# Mutating a minibinder against anthranilate/aminodeoxychorismate synthase component II

The binder covers a surface built from a helix near the target's N-terminus, the neighbouring strands and a loop from much later in the chain. The target is anthranilate/aminodeoxychorismate synthase component II from a Planctomycetota bacterium, and the binder is a helical protein of 90 residues. All structures and outcomes described here were computed rather than measured.

Target sequence: MLLIVDNRDSFTFNLVQALRGMGQEVRVRPASTLDARAVRALDPQRIVIGPGPGRPETAGASLEIIRAFAGALPILGVCLGHQAIAVQLGARLVVSRHLKHGQTTRITHSGVGLFRGLPSPLDQTRYNSLTIDPDSLPEELEITAHDGFGEIMGVRHRLWPLEGVQFHPEAIRSCRGIEVLRNFVEPWPSVPAEHAPSSVTTASTDTPELARHAP

Starting binder: DEDEYLFLRDLEYYEDQKEDLKEFAEGLIEIESEDDLEIVRRLVEFFETQEEFAEEFAPENPRARELLEDPEFQAFLEQMEEYKELLSQR

Structure prediction before any mutation:
Amino acid sequence: MLLIVDNRDSFTFNLVQALRGMGQEVRVRPASTLDARAVRALDPQRIVIGPGPGRPETAGASLEIIRAFAGALPILGVCLGHQAIAVQLGARLVVSRHLKHGQTTRITHSGVGLFRGLPSPLDQTRYNSLTIDPDSLPEELEITAHDGFGEIMGVRHRLWPLEGVQFHPEAIRSCRGIEVLRNFVEPWPSVPAEHAPSSVTTASTDTPELARHAP
Amino acid sequence: DEDEYLFLRDLEYYEDQKEDLKEFAEGLIEIESEDDLEIVRRLVEFFETQEEFAEEFAPENPRARELLEDPEFQAFLEQMEEYKELLSQR
Repeated sequence: MLLIVDNRDSFTFNLVQALRGMGQEVRVRPASTLDARAVRALDPQRIVIGPGPGRPETAGASLEIIRAFAGALPILGVCLGHQAIAVQLGARLVVSRHLKHGQTTRITHSGVGLFRGLPSPLDQTRYNSLTIDPDSLPEELEITAHDGFGEIMGVRHRLWPLEGVQFHPEAIRSCRGIEVLRNFVEPWPSVPAEHAPSSVTTASTDTPELARHAP
Repeated sequence: DEDEYLFLRDLEYYEDQKEDLKEFAEGLIEIESEDDLEIVRRLVEFFETQEEFAEEFAPENPRARELLEDPEFQAFLEQMEEYKELLSQR
């Protein structure tokens, strides 16, 4: 089961529709109704922290959920959820110098993680007025995408299946946005244990220590 | 209950985005690439699902009835039928 944490955004339906269209069993819960205990009771295999208005510090349980489950199971953050991942790991947000409201923007990406097998650049819809301050990005996160002005549009954890995008891959105008979401729900490729991303197996559980210490 | 919650989110998206969707659909004069076809498929899916939810909830929800009676929404549904015909020829 895949859990979507709804931060009161109109795009939540598009996320549900896209992920169900890929054969995922999707459950949606308002962030205001969740805490770490409620999420454990739902027993999800993957979590999507959805878009929403405002700042991640006021997005209810989103930061608590990231703190509790990062390194234990795959987490995708979209727009507000992307910012929540960064903030939970110690990054700061700043006002975007290039505001885009309902416009597409050209995203250049690294071809890893959510972007594996995808062409670069891609046109994606964005609505954000806040962006990650690149000078505050913690060492645990690598940048996976930028816009044409160098603003951060994607990040991922170097070890854990914890990724975020500032844009809306679920938006109808987002070129190949479905493939971005598909790359989140596909099984992680096998890797040597010493290089494995955060594993849900009992044999490799030591990595969560870094998530427990952020910030 | 979850379906009604999703319908209300879907209706909010339509109300927020309908001018952009209209402009985008009007600008989609030639459908030549696979990326164009994928966008058209997503538009068709969006409006068909929205119609299905609105029909499901219309007996008890006046916003659903209002949507189904909206000439602008009906014009979108007609355009989606044209797109479906185009997709079937490819």

The binder's first helix lay along the target's Asp6 to Arg20 and the strand around Val28. Its second helix faced the target's Phe13, Gln17 and the loop from Glu170 to Arg176. Each candidate was made from, and compared with, the best design so far, called the working design.

## Asp3→Glu, Arg9→Tyr and Asp35→Arg

In the binder's first helix, Asp3 had no steady target contact, while Arg9 formed a salt bridge with the target's Asp6 and rested on Arg8 and Thr12. Second-helix Asp35 touched the target's Cys175 and paired with Arg176.

The candidate underperformed in silico and was dropped. It had no reliable pose, so no contacts showed which mutation mattered.

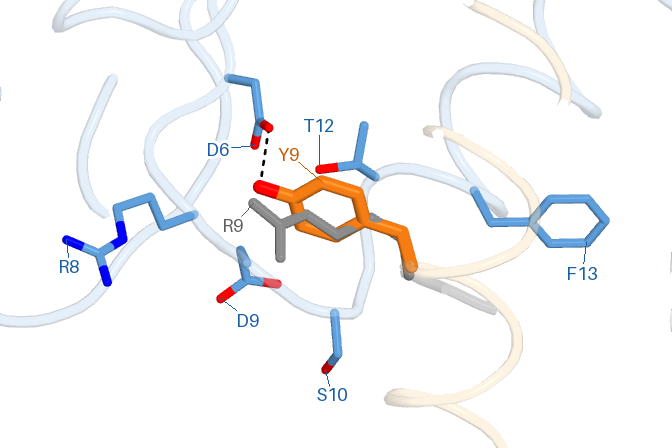
Arg9→Tyr near the target's Asp6, Arg8 and Thr12, with the old side chain gray, the new one orange and target residues blue. Dashes in these pictures mark polar contacts in a single prediction; the text counts only contacts that most of the models share.

## Tyr13→His and Arg42→Phe

The binder's first-helix Tyr13 lay against the target's Ser10 and Phe11. Second-helix Arg42 hydrogen-bonded to the backbone of the target's Glu170 and Ala171 and leaned on Ile172 and Ile178.

This pair was predicted to be damaging, and its placement was uncertain. Phenylalanine cannot donate hydrogen bonds to backbone carbonyls, which may have contributed.

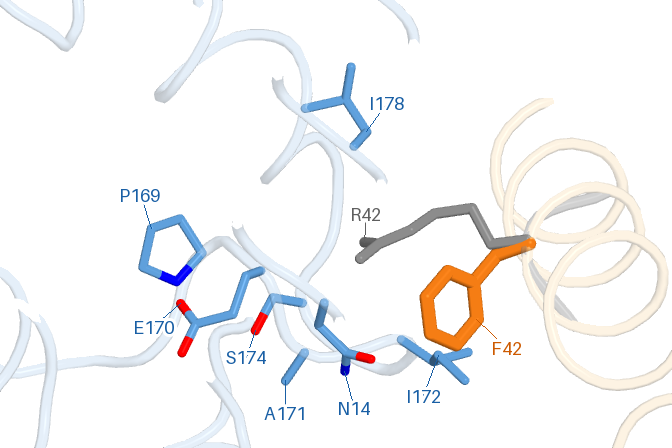
Arg42→Phe, overlaid on the earlier pose, near the target's Glu170, Ala171 and Ile172.

## Tyr13→Val and Arg42→Leu

The same binder residues, touching the target's Phe11 and Glu170 loop respectively, became aliphatic.

Weaker binding was predicted, again without a dependable pose. Leucine offers no hydrogen bonds to the loop and valine has less reach than tyrosine, so either could have been responsible.

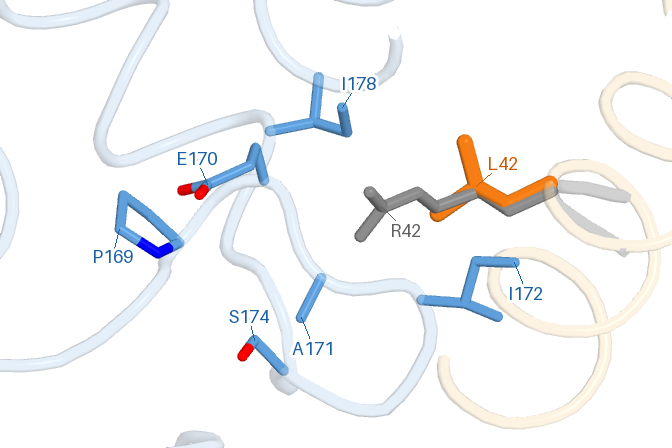
Arg42→Leu, superimposed on the earlier pose, near the target's Glu170, Ala171 and Ile172.

## Asp35→Gly and Leu43→Arg

On the binder's second helix, Asp35 paired with the target's Arg176, and Leu43 sat against its Ile172.

The candidate underperformed in silico and could not be placed reliably. Glycine tends to loosen helices, and arginine would bring charge to a nonpolar contact, both plausible costs.

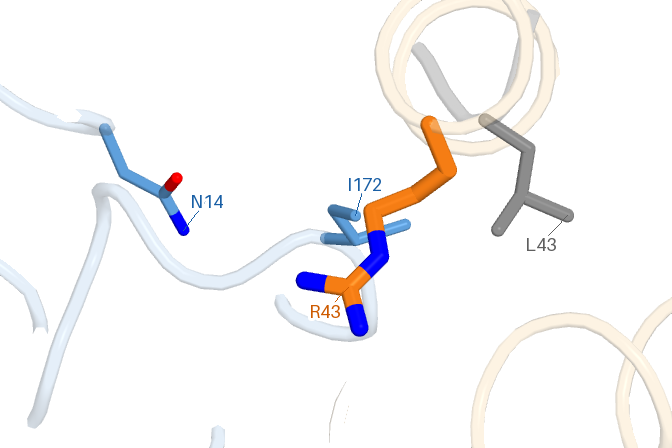
Leu43→Arg, overlaid on the earlier pose, near the target's Asn14 and Ile172.

## Tyr5→Arg and Phe46→Asp

The binder's first-helix Tyr5 hydrogen-bonded to the target's Asp6 and covered Val28 and Pro30. Second-helix Phe46 touched the target's Ile172.

These mutations were predicted to be damaging, leaving the starting binder as the working design. No trustworthy pose emerged, but charged groups probably suited these nonpolar patches poorly.

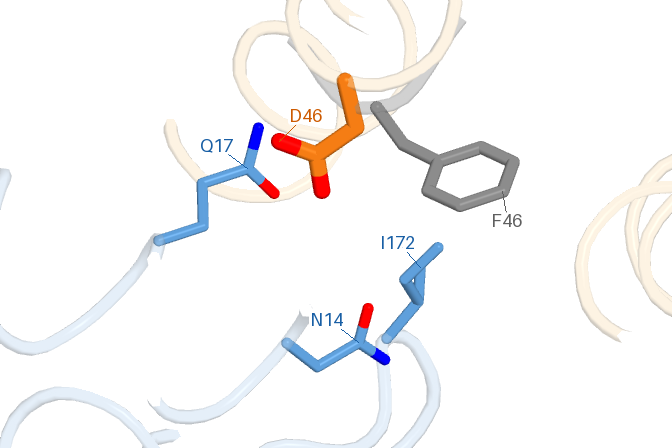
Phe46→Asp, set on the earlier pose, near the target's Asn14, Gln17 and Ile172.

## Arg9→Tyr and Asp10→Ala

The binder's Arg9 formed its salt bridge with the target's Asp6, and the adjacent Asp10 lay against the target's Phe13.

Predicted to bind more tightly, this candidate became the working design. Tyr9 hydrogen-bonded to the target's Asp6 and spread across Arg8, Asp9, Ser10 and Thr12, while Ala10 still touched Phe13. Broader packing may have helped, as may removing a charge beside an aromatic ring. Tyr9 had also appeared in a losing candidate, so its partners evidently mattered.

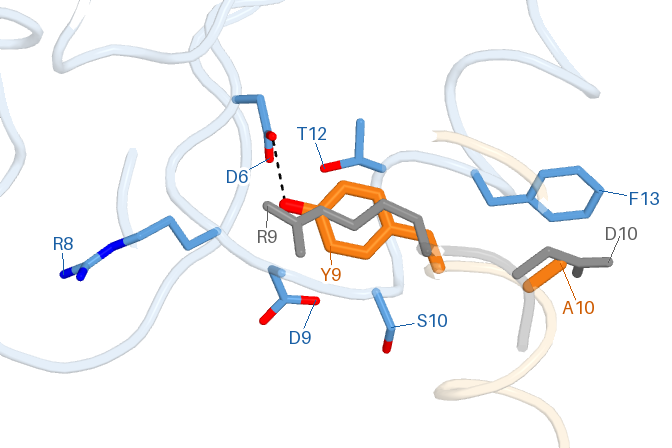
Arg9→Tyr and Asp10→Ala near the target's Asp6, Arg8, Thr12 and Phe13.

## Glu2→Pro and Arg42→Val

Near the binder's N-terminus, Glu2 paired with the target's Arg20. The binder's Arg42 still held the backbone of the target's Glu170 and Ala171.

The candidate was predicted to bind far more weakly and had no credible pose. Neither replacement could reproduce the original polar contacts, a likely reason.

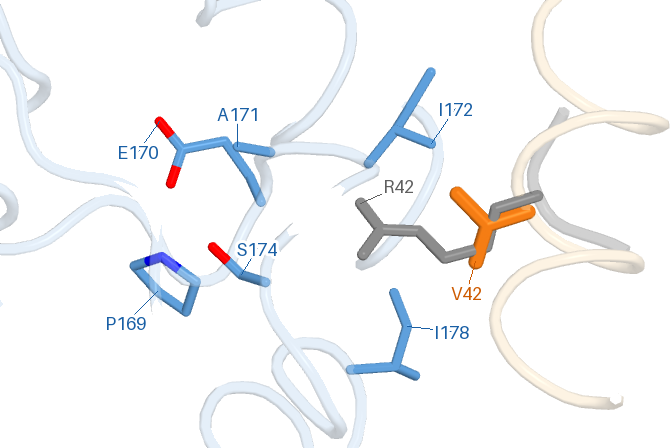
Arg42→Val near the target's Glu170, Ala171 and Ile172.

## Asp3→Glu, Lys18→Leu, Phe24→Ile and Glu69→Ala

The binder's Phe24, late in the first helix, rested on the target's Arg173. Binder residues Asp3, Lys18 and third-helix Glu69 had no steady target contacts.

The set outperformed the working design in silico and replaced it. The longer Glu3 reached the target's Arg20 for a salt bridge, and Ile24 touched both Ile172 and Arg173. Leu18 and Ala69 stayed off the interface, though they could have favored the helical fold. No single mutation could be credited.

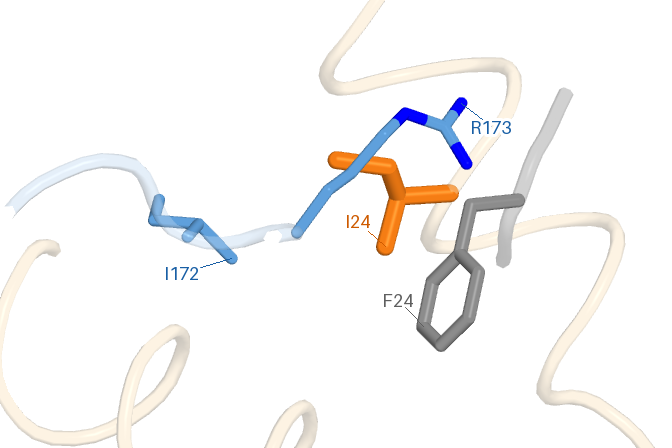
Phe24→Ile near the target's Ile172 and Arg173.

## Leu6→Ile and Glu12→Gln

Along the binder's first helix, Leu6 touched the target's Val16, and Glu12 touched its Ser10.

The pair was predicted to be tolerated, without gain, and was not kept. Ile6 added contacts with the target's Phe13 and Val28, while Gln12 stayed on Ser10. Extra contacts alone evidently did not guarantee improvement.

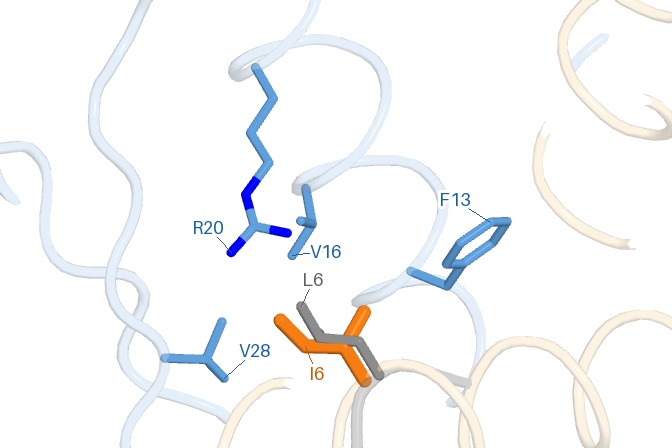
Leu6→Ile near the target's Phe13, Val16, Arg20 and Val28.

## Glu3→Gln and Glu12→Phe

The binder's Glu3 formed a salt bridge with the target's Arg20, and Glu12 lay on the target's Ser10.

Together these were predicted to be advantageous, and both were carried forward. Phe12 covered the target's Asp9 and Ser10, and the binder's Asp16 gained a hydrogen bond to that serine. Gln3 only grazed Arg20. Replacing an acid near the target's Asp9 may have outweighed the lost salt bridge.

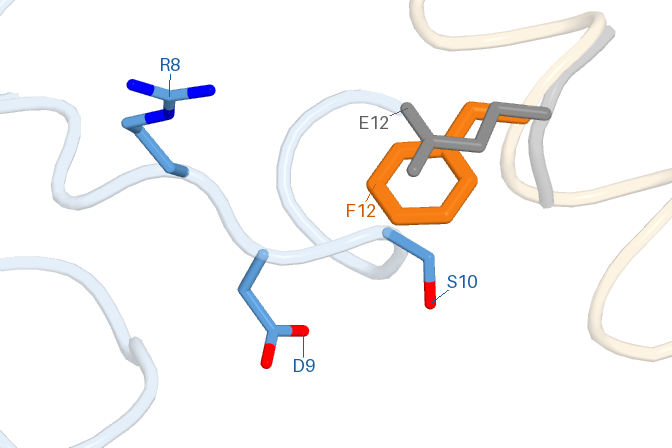
Glu12→Phe near the target's Arg8, Asp9 and Ser10.

## Tyr9→Arg and Phe12→Glu

Both binder positions reverted to their starting residues. Tyr9 had hydrogen-bonded to the target's Asp6 and lain along the following loop, beside Phe12 on the target's Asp9 and Ser10.

Predicted binding was about unchanged, so the working design stayed. Arg9 regained its salt bridge to the target's Asp6 but sat near the like-charged Arg8, and Glu12 hardly reached Ser10. The binder's Glu2 recovered a salt bridge with the target's Arg29, perhaps compensating. Neither aromatic residue appeared indispensable.

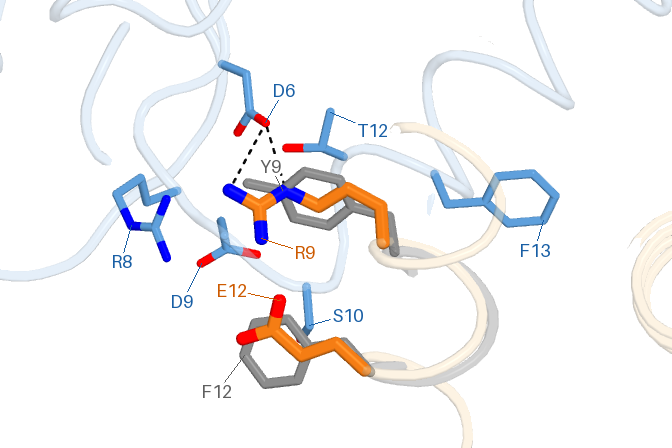
Tyr9→Arg and Phe12→Glu near the target's Asp6, Arg8, Asp9 and Ser10.

## Tyr5→Arg and Glu23→Pro

The binder's Tyr5 contacted the target's Asp6, Val28 and Pro30. Further along the same helix, Glu23 paired with the target's Arg173.

This combination was predicted to be severely damaging, with no reliable pose. Proline would remove the salt bridge and probably distort the helix, while arginine would sacrifice the ring's packing.

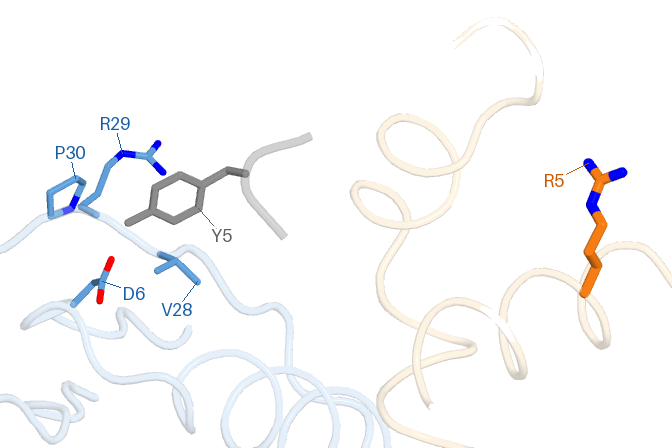
Tyr5→Arg, overlaid on the earlier pose, near the target's Asp6, Val28 and Pro30.

## Tyr9→Arg and Ile24→Phe

The binder's Tyr9 lay over the target's Asp6, Arg8, Asp9 and Thr12, and Ile24 touched the target's Ile172 and Arg173.

The candidate underperformed in silico and was set aside. Arg9 made only the Asp6 salt bridge, while Phe24 kept isoleucine's partners. The binder's Gln17 and Asp20 lost contact with the target's Tyr127 and Arg173, respectively. Since Arg9 had been tolerated in another pairing, the bulkier Phe24 may have contributed, though it was never tested alone.

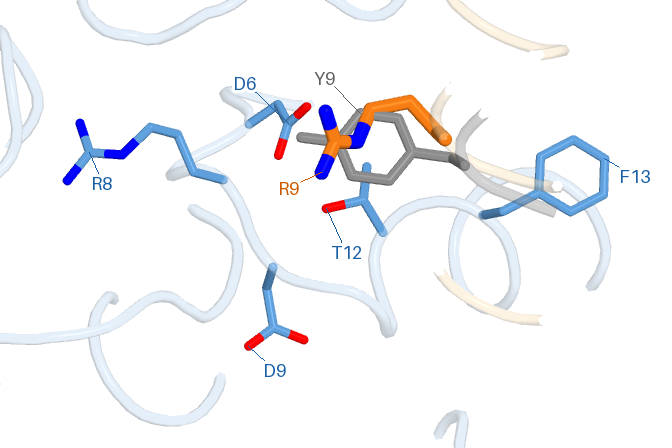
Tyr9→Arg near the target's Asp6, Arg8, Asp9 and Thr12.

## Gln3→Glu and Gln50→Leu

The binder's Gln3 just brushed the target's Arg20, and second-helix Gln50 had no steady target contact.

Tighter binding was predicted, making this the working design. Glu3 also only brushed Arg20, and Leu50 made no steady contact, so the contacts did not explain the gain.

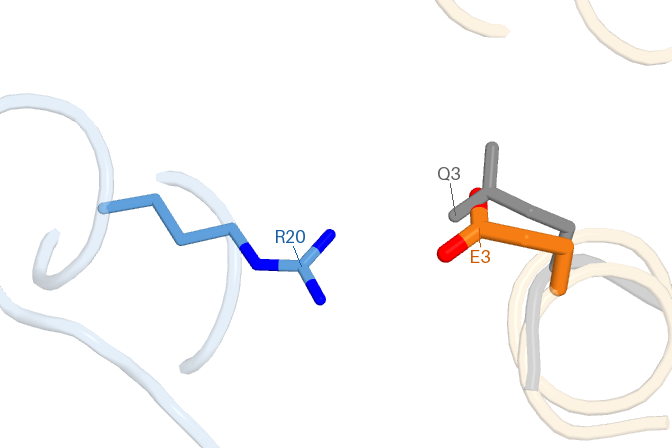
Gln3→Glu near the target's Arg20.

## Leu8→Lys, Leu11→Ser, Asp16→Asn and Arg42→Glu

The binder's first-helix Leu8 and Leu11 had no steady target contacts, while Asp16 hydrogen-bonded to the target's Ser10. Arg42 bonded to the backbone of the target's Glu170 and touched Ile172 and Ile178.

The candidate underperformed heavily in silico and could not be positioned with confidence. Glutamate would face backbone carbonyls with a negative charge, and losing the leucines may have weakened the binder's fold.

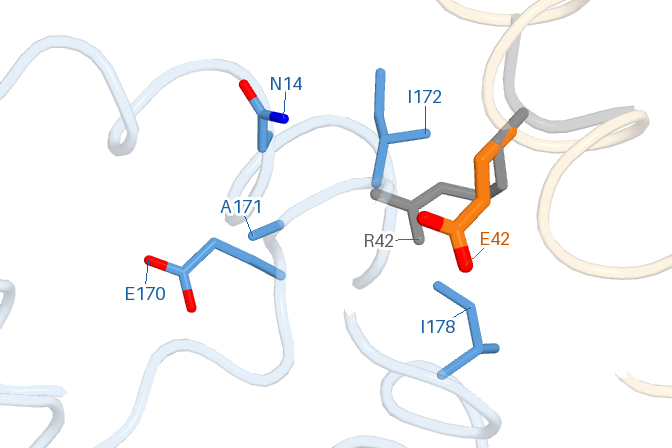
Arg42→Glu near the target's Glu170, Ala171 and Ile172.

## Leu6→Ile, Asp35→Arg and Phe46→Val

By now the binder's Leu6 touched the target's Val16, Asp35 only skimmed its Cys175, and Phe46 leaned on its Phe13.

The trio was predicted to be advantageous and was adopted. Ile6 spanned the target's Val16 and Val28, Arg35 formed a salt bridge with Asp123, and Val46 settled on Ile172. With aspartate's original salt bridge already gone, reversing that charge may have cost little, unlike in the starting binder. The individual contributions remained unresolved.

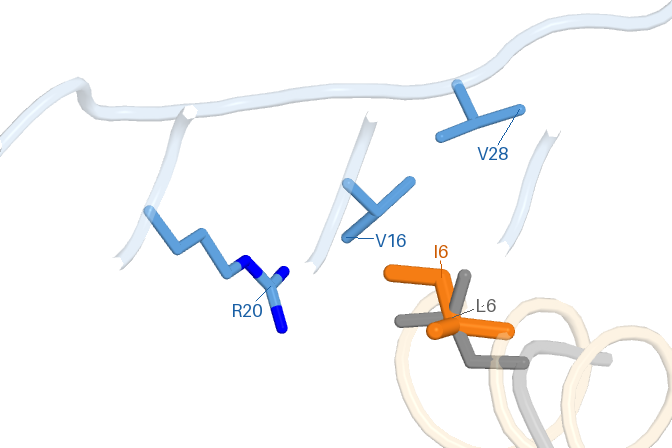
Leu6→Ile near the target's Val16, Arg20 and Val28.

## Glu3→Phe, Ile6→Lys and Arg42→Lys

The binder's Glu3 now paired with the target's Arg20, and Ile6 sat on its Val16 and Val28. Arg42 bonded to the backbone of the target's Glu170 and Ala171.

Much weaker binding was predicted, and the candidate was discarded. Phe3 had no steady contact, and Lys6 placed positive charge near the target's Arg20. Lys42 bonded instead to the backbone of the target's Ile172 and Ser174 and lost Ile178. Repulsion and the altered grip on the loop may both have contributed.

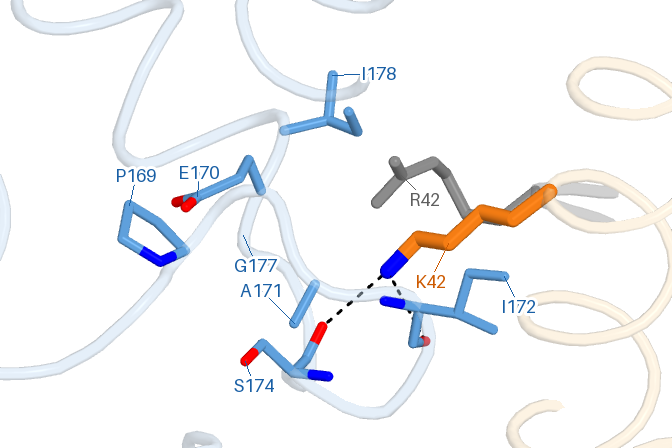
Arg42→Lys near the target's Glu170, Ala171, Ile172 and Ser174.

## What the predictions favor

The best design was the one that introduced Ile6, Arg35 and Val46. It also carried Glu3, Tyr9, Ala10, Phe12, Leu18, Ile24, Leu50 and Ala69. It far outperformed the starting binder in silico, with a confidently modelled interface.

Final binder: DEEEYIFLYALFYYEDQLEDLKEIAEGLIEIESERDLEIVRRLVEVFETLEEFAEEFAPENPRARELLADPEFQAFLEQMEEYKELLSQR

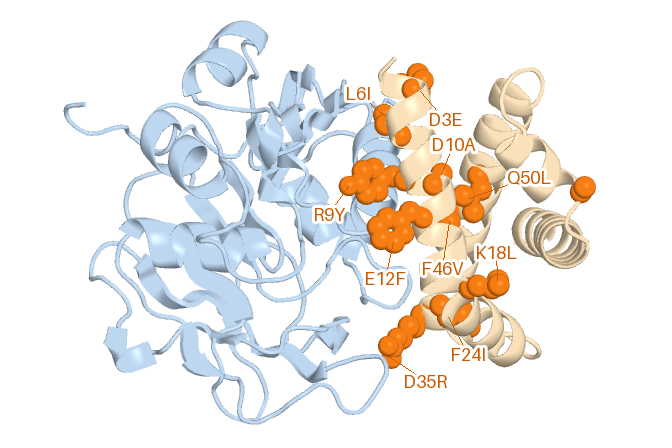
The final complex, with the target pale blue, the binder pale orange and side chains that differ from the start as orange spheres.

The predictions favored nonpolar cover for the target's exposed hydrophobic residues. The binder's Ala10, Tyr13, Leu50 and Phe53 gathered around the target's Phe13, while Ile24, Leu43 and Val46 covered Ile172. Binder Tyr5 and Ile6 took the patch around the target's Val28. Tyr5 and Tyr9 combined packing with hydrogen bonds to the target's Asp6, although Tyr9 and Phe12 could be replaced together.

Around these patches, the favored charges complemented the target. The binder's Glu2 met the target's Arg29, Glu3 met Arg20, Asp20 and Glu23 met Arg173, and Arg35 met Asp123. Arginine was preferred at binder position 42, where it bonded to the loop backbone. Every candidate replacing it fared worse, even with lysine, though each carried other mutations too.

With the same caveat, the predictions argued against charged residues at binder positions 5, 6, 43 and 46, smaller side chains at 13, and proline within the first helix.